# Side-chain swaps in a nanobody against a bacterial nucleotidyl transferase domain protein

The starting design is a nanobody (VHH) that sets all three CDR loops against a bacterial polymerase nucleotidyl transferase domain-containing protein. All structures and binding outcomes here are computed by a model rather than measured.

Target sequence: MPVRSLNSSVMGWPNRDQVEAALRRWVGQITQPPTSLQAVGYFGSYARNEAGVGSDLDLVIIVDHSDAPPYMRSHRWNLHHLPVPTEAIVYTQAEWQHLQQSQSRFAQTLATETIWVFPEGVDE

Starting binder: EVQLVESGGGVVQPGRSLRLSCAASGFTLRYWVMHWVRQAPGKGLEWIGNIYNSGTTEYNPSLKSLVTISRDDSTNTLYLQMNSLRAEDTAIYYCARQSVVTGKLKYWGKGTLVTVSS

A model of the two together, with the target as the first chain:
């Protein structure tokens, strides 16, 4: 007889609701003044509701300004507080507008796929 | 629901100063890039400036020495200080919220009229 309870421990990888709740708490910690933060969203497998065991969380973050090169920008935040491995792409507002005007495949993916969690009401 | 209400307009003598207010409700002002824009009678829209989440401001170069944008986070209110007012500053003044996704000004107040006249 298959024992369903023996498999419950293998279902510990965070689902989309758990990851989003953790992300909203994390955002609350990093939006305390002063902040250059304009928006936070996620894309990829979690946004498509296709995440499984081992899935990473892919963030897109928009800031008003940054003196740092793009690959260094996310180091200002501690992504390890999130419950799954997390990577973030950080754009300045100007870079974000330029990307969206480009109509590249990646820009179209971010525009259609991203679920924004900050600021409140961003998709209204 | 997002609302912006400008106030502080009226008739003012040339050379005087005036501070306009923009009361925001339905959202937390300091999390958004906010703008002031004006429209003189019979003219198009003229951008005055903006204020970023960080508090950093940018201004129309033609107005830079005459205006200051600020905000009060405790009252959720945006301000426009105007100095050395001239007849050509007569306009309806609007505050507007910038859309994160598009960068366009989607939400506007109804405006407040400033008339500079002796």
């Amino acid at each position: 007889m298959p024992v369903r309870s023996l498999n419950s421990s293998v279902m510990g990888w965070p689902n989309r609701d758990q990851v989003e709740a953790a992300l909203r708490r994390w955002v609350g910690q990093i939006t305390q003044p002063p902040t250059s933060l304009q928006a936070v969203g996620y894309f990829g497998s979690y946004a498509r509701n296709e995440a499984g065991v081992g899935s990473d969380l892919d963030l897109v973050i928009i800031v008003d300004h940054s003196d740092a090169p793009p690959y260094m920008r996310s180091h200002r935040w501690n992504l390890h507080h999130l419950p799954v491995p997390t990577e973030a792409i950080v754009y300045t507002q100007a870079e974000w507008q330029h990307l969206q005007q480009s109509q590249s495949r990646f820009a179209q993916t971010l525009a259609t796929e991203t679920i924004w969690v900050f600021p409140e009401g961003v998709d209204e | 629901e997002v609302q912006l209400v400008e106030s502080g307009g009226g008739v003012v003598q040339p050379g005087r100063s005036l501070r306009l207010s923009c009361a925001a409700s339905g959202f937390t002002l300091r999390y958004w890039v906010m703008h002031w824009v004006r429209q003189a009678p019979g003219k198009g829209l003229e951008w005055i400036g903006n204020i970023y989440n960080s508090g950093t401001t940018e201004y129309n170069p033609s107005l830079k020495s005459l205006v200051t944008i600020s905000r009060d986070d405790s009252t959720n209110t945006l301000y426009l200080q105007m100095n050395s007012l001239r007849a050509e500053d007569t306009a309806i003044y609007y505050c507007a919220r910038q859309s994160v996704v598009t960068g366009k000004l989607k939400y506007w107040g109804k405006g407040t009229l400033v008339t500079v006249s002796s």

Numbering is sequential along each chain. In CDR1, Arg30 hydrogen-bonds to the backbone of target Thr31, Tyr31 rests on target Phe118, and Trp32 covers target Pro119, Gly121 and Val122. In CDR2, Tyr52 and Ser54 meet target Asp64, while Asn53 hydrogen-bonds to the backbone of target Leu37. In CDR3, Val100 leans on target Val122, the Val101 backbone hydrogen-bonds to target Trp96, and Lys106 reaches the backbone of target Glu124.

Each variant is made from, and compared with, the best binder so far, called the incumbent.

## CDR3 and its neighbouring loops

Variant 1 carries S99N, replacing a CDR3 serine that only grazes target Gln93. With this swap, the binder may well hold the target far more avidly in the model. Asn99 lies lightly against target Val122, Asp123 and Glu124, while binder Val100 gains packing on target Gln38 and binder Val101 on target Trp116. The benefit may come from better seating of the whole loop. This variant becomes the incumbent.

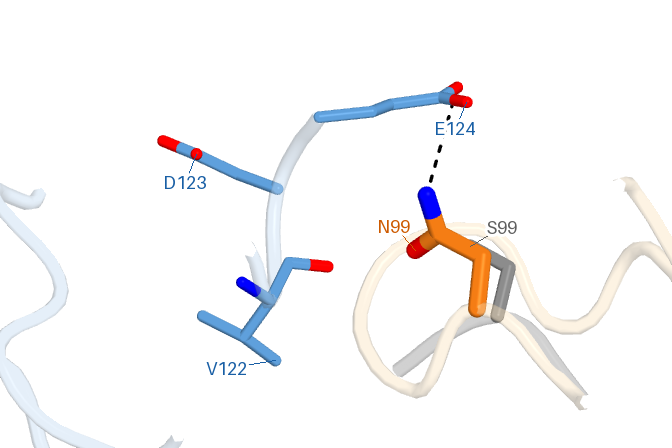
S99N beside target Val122, Asp123 and Glu124, with the old side chain gray, the new one orange and target residues blue. Here and below, any dashes link polar atoms that lie close in one sampled model; the discussion ignores those that don't recur across predictions.

Variant 2 makes V33P in CDR1, where valine rests against target Gln38. Computed against the incumbent, the outcome is strongly negative for binding. No reliable pose emerges, so contacts cannot explain the loss. Proline restricts the backbone and removes an amide hydrogen, which may be costly in this particular sequence.

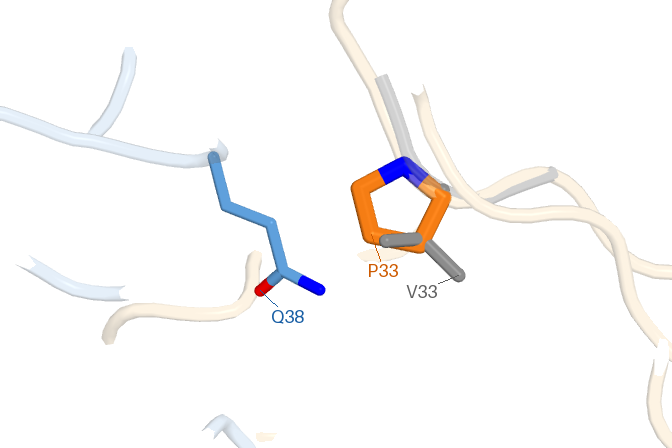
V33P laid onto the earlier design's pose, beside target Gln38.

Variant 3 combines Y52W, N99S and G103L. Binder Tyr52 lies on target Asp64, Asn99 skims the target's 122–124 loop, and Gly103 brushes target Gln97. Predicted binding goes down sharply, and the binder has no dependable placement. Undoing the helpful S99N is a plausible cause, although the leucine may contribute.

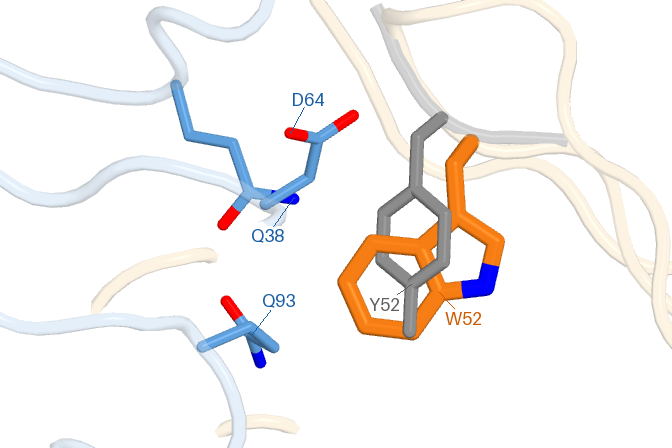
Y52W with target Gln38, Asp64 and Gln93.

Variant 4 pairs R30T with V101H. Binder Arg30 bonds to target Thr31 and lies along target Pro33; binder Val101 bonds to target Trp96 and nestles against Trp116 and Val122. When both swaps are applied, binding is expected to weaken greatly. The model settles on no pose. A polar imidazole may suit the valine's hydrophobic surroundings poorly, but its effect cannot be separated from losing the arginine.

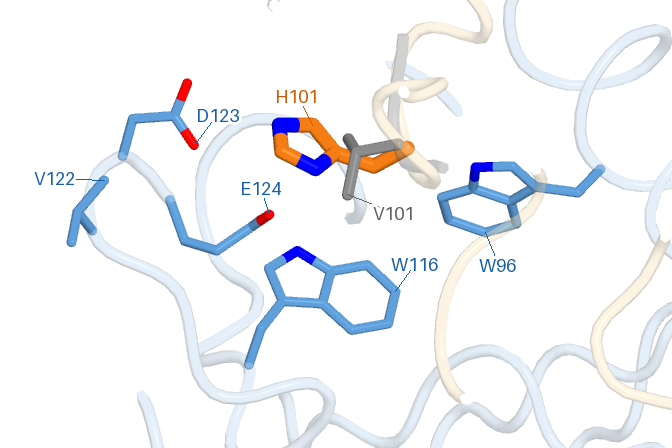
V101H among target Trp96, Trp116, Val122, Asp123 and Glu124.

Variant 5 introduces V101Y and G103Y, replacing the same valine and the glycine near target Gln97. With these tyrosines, the binder is predicted to hold the target far less avidly. Its position is uncertain. The added rings may crowd CDR3 against the target, or the loop may need glycine's flexibility.

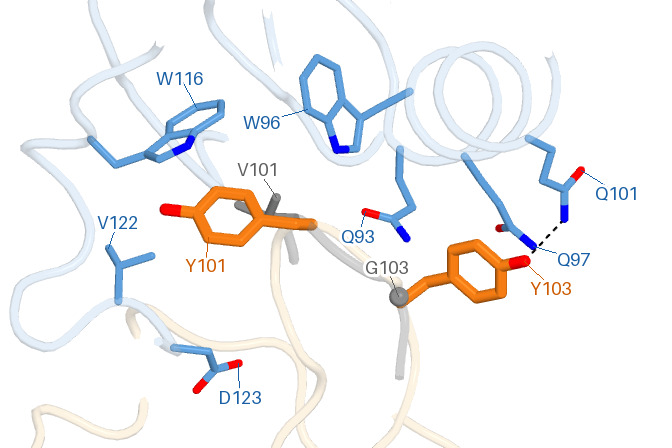
V101Y and G103Y with target residues including Trp96, Gln97, Trp116 and Val122.

## CDR2 and CDR1 around target Leu37, Asp64 and Phe118

Variant 6 joins N53W with Q98S. Binder Asn53 bonds to the target Leu37 backbone and fits against Leu37 and Gln38, while binder Gln98 just reaches target Gln93. The computed outcome is strongly negative for binding, with no trustworthy pose. Tryptophan probably cannot reproduce the close backbone contact of a small amide, though Q98S may also matter.

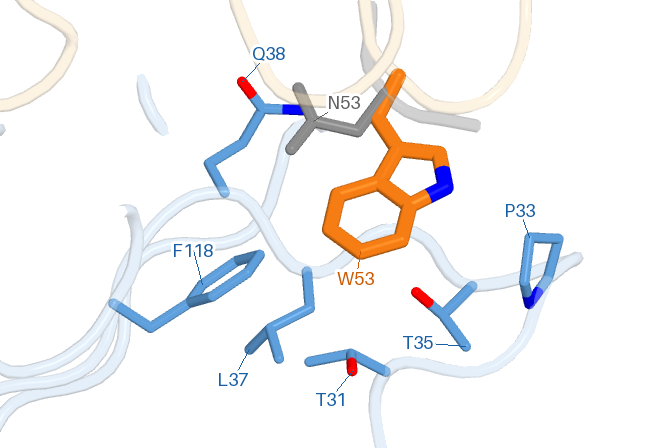
N53W with target residues including Thr35, Leu37 and Gln38.

Variant 7 changes the same positions through N53Y and Q98G, and adds S54T. Binder Ser54 shares a backbone hydrogen bond with target Thr35, touches Ser36 and bonds to Asp64. Modelled binding falls steeply, and no clear arrangement is found. This variant and the previous one both put a ring at position 53 and remove Gln98, so the cause stays ambiguous.

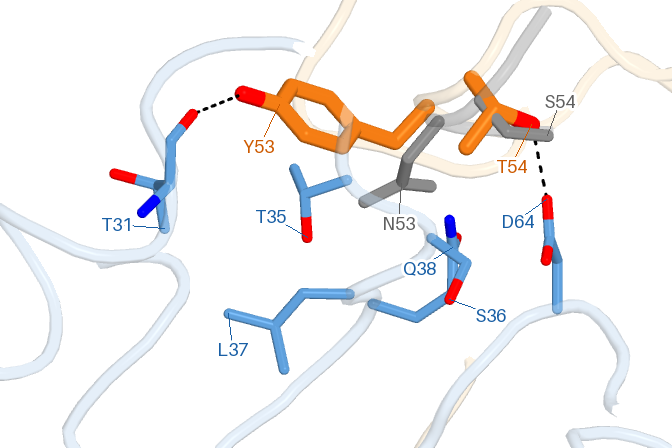
N53Y and S54T near target Thr35, Ser36, Leu37, Gln38 and Asp64.

Variant 8 makes Y52W alone, replacing the tyrosine on target Asp64. When it is applied, predicted binding strengthens. Trp52 keeps that contact and extends to target Gln38 and Gln93, suggesting that the broader indole covers more of this polar surface. The loss in variant 3 therefore probably involves its other swaps. The incumbent now carries S99N and Y52W.

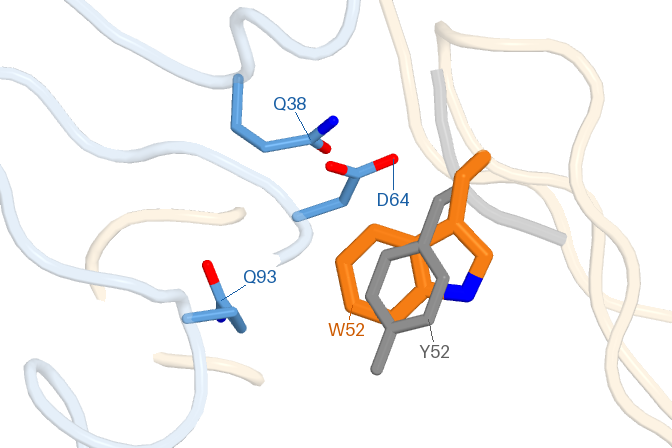
Y52W beside target Gln38, Asp64 and Gln93.

Variant 9 combines Y31F with W52Q, altering the tyrosine on target Phe118 and the tryptophan just installed. With this pair, the modelled binder may well hold the target more avidly. Phe31 keeps target Phe118 and adds target Thr31, whereas Gln52 retains only target Asp64. Dropping the hydroxyl may let the ring settle better and offset the smaller reach of glutamine, but neither swap is isolated. Both are carried forward.

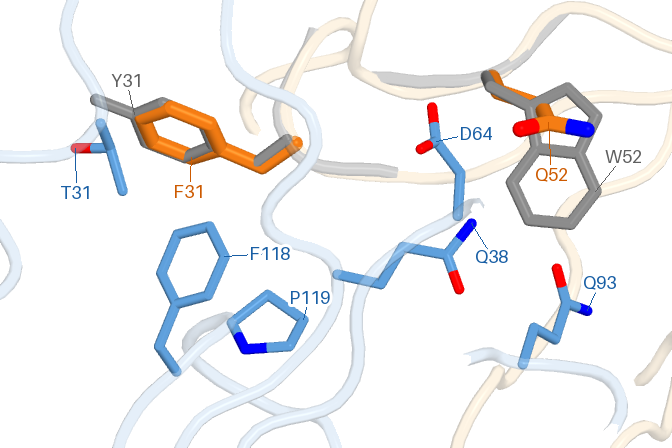
Y31F and W52Q with target residues including Thr31, Asp64, Gln93 and Phe118.

## CDR3 around target Trp96, Trp116 and Val122

Variant 10 carries R30A and V101L, changing the arginine at target Thr31 and Pro33 and the valine at target Trp96, Trp116 and Val122. Computed against the incumbent, the outcome is about flat for binding. Ala30 keeps target Pro33 but loses the hydrogen bond. Leu101 preserves the valine's contacts and adds packing against target Trp96 and Asp123. Binder Phe31 also gains target Pro33, and binder Asn53 a backbone bond with target Thr35. Gains and losses may cancel, and the incumbent stays.

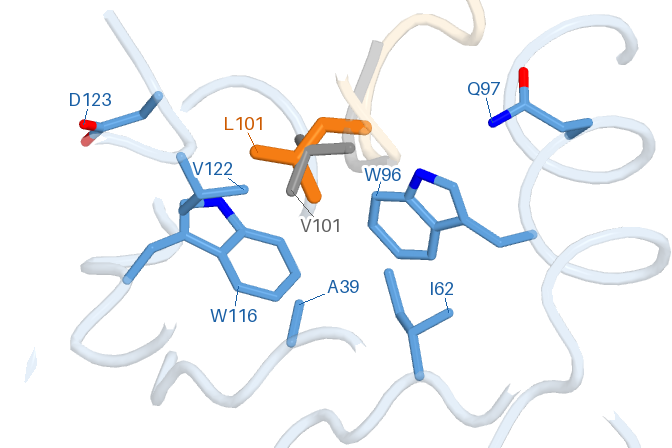
V101L among target residues including Trp96, Trp116, Val122 and Asp123.

Variant 11 pairs R97N, at an arginine that skirts target Gly121, with V101W, at the valine against target Trp116 and Val122. Predicted binding drops heavily, leaving no credible pose. Histidine, tyrosine and tryptophan at position 101 each accompany a large loss, which suggests limited room, although each comes with another swap.

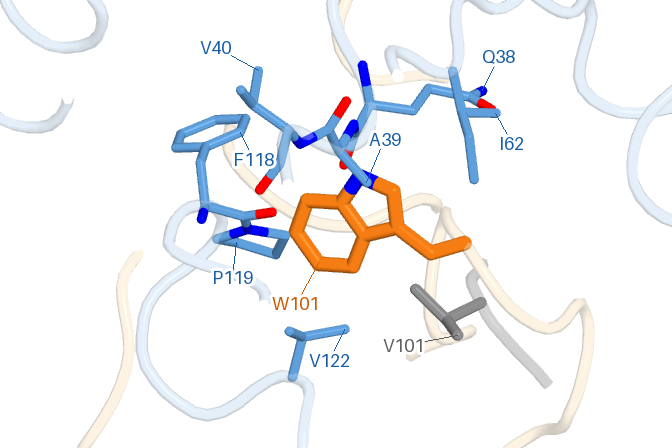
V101W laid onto the earlier design's pose, near target Ala39, Ile62, Phe118 and Val122.

Variant 12 makes T102H at a threonine with no lasting target contact. When it is applied, binding is expected to weaken. His102 only brushes target Asp123, and binder Ser54 gains a backbone bond to target Asp64. These contacts do not explain the decline; threonine may help shape the loop.

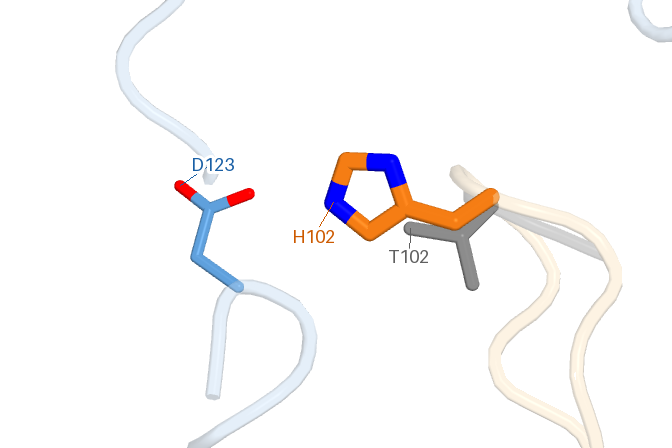
T102H beside target Asp123.

Variant 13 makes V101A, shortening the side chain that meets target Trp116 and Val122. With alanine, the binder is predicted to hold the target less avidly. The bond to target Trp96 and the Trp116 contact survive, and binder Ser54 again gains its backbone bond to target Asp64, but packing against target Val122 disappears. A lone methyl probably underfills the site, and the incumbent keeps valine.

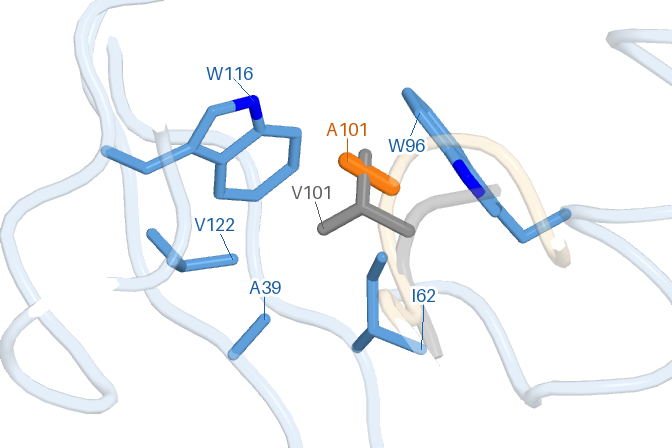
V101A among target Ala39, Ile62, Trp96, Trp116 and Val122.

## The loops facing target Asp64, Gln93 and Glu124

Variant 14 combines V33P, Q52W and K106D. Binder Val33 now only grazes target Gln38, Gln52 rests on target Asp64, and Lys106 bonds to the backbone of target Glu124. The computed outcome is positive for binding. Trp52 spans target Asp64 and Gln93, Pro33 stays lightly against target Gln38, and Asp106 makes no persistent contact. Binder Val100 gains a backbone bond to target Gln93.

Closer engagement of Gln93 may explain the gain, but no single swap can be credited. Proline, so costly in variant 2, is tolerated in this changed background for reasons the contacts do not reveal. All three swaps enter the incumbent.

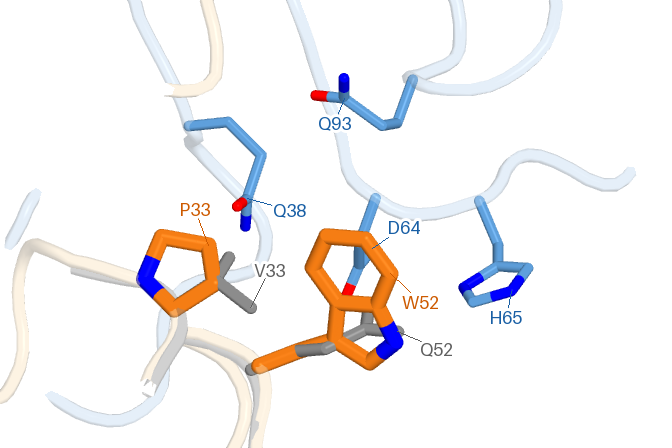
Q52W and V33P with target Gln38, Asp64, His65 and Gln93.

Variant 15 introduces S54H, N99L and G103S. Binder Ser54 bonds to target Thr35 and Asp64, Asn99 now bonds to the backbone of target Val122, and Gly103 skims target Gln97. Predicted binding goes down sharply, with no reliable placement. Leucine cannot make asparagine's side-chain hydrogen bonds, and histidine may crowd the serine's site, though any of the swaps could contribute. The incumbent stays.

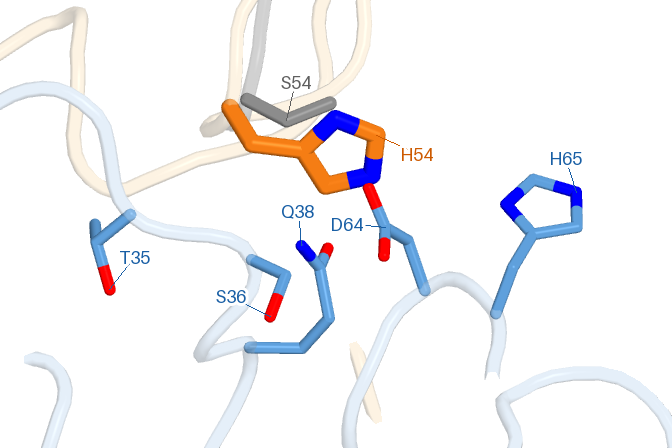
S54H laid onto the earlier design's pose, near target Thr35, Ser36 and Asp64.

## The whole interface

The best design is variant 14, which differs from the start by Y31F, V33P, Y52W, S99N and K106D. It has a confidently modelled interface and is predicted to bind far better than the starting design.

Final binder: EVQLVESGGGVVQPGRSLRLSCAASGFTLRFWPMHWVRQAPGKGLEWIGNIWNSGTTEYNPSLKSLVTISRDDSTNTLYLQMNSLRAEDTAIYYCARQNVVTGKLDYWGKGTLVTVSS

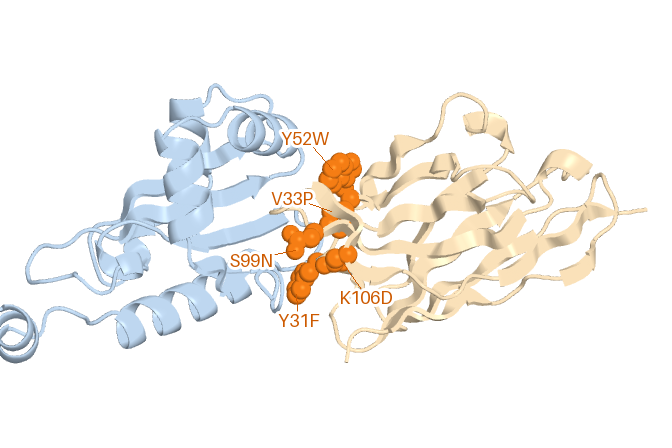
The final complex, with the target pale blue, the binder pale orange and side chains that differ from the start as orange spheres.

In CDR3, the predictions favor a medium aliphatic side chain at binder position 101, set against target Trp116 and Val122 with its backbone bonded to Trp96. Valine serves, and leucine appears tolerated. They favor asparagine at 99, bonded to the target Val122 backbone, while binder Val100 engages target Gln38, Gln93 and Gln97.

In CDR2, tryptophan is preferred to tyrosine at 52, over target Asp64 and Gln93. Small polar residues at 53 and 54 supply hydrogen bonds to target Thr35, Leu37 and Asp64. In CDR1, the favored design keeps Arg30 by target Thr31, and aromatic Phe31 and Trp32 along the target's 118–122 stretch. The hydrogen bond from binder Lys106 appears dispensable.

The predictions disfavor alanine at binder position 101 and histidine at 102, and accept proline at 33 only in some backgrounds. Less certainly, because the swaps come in combination, they argue against aromatic rings at 53, 54 and 101 and against replacing Gly103.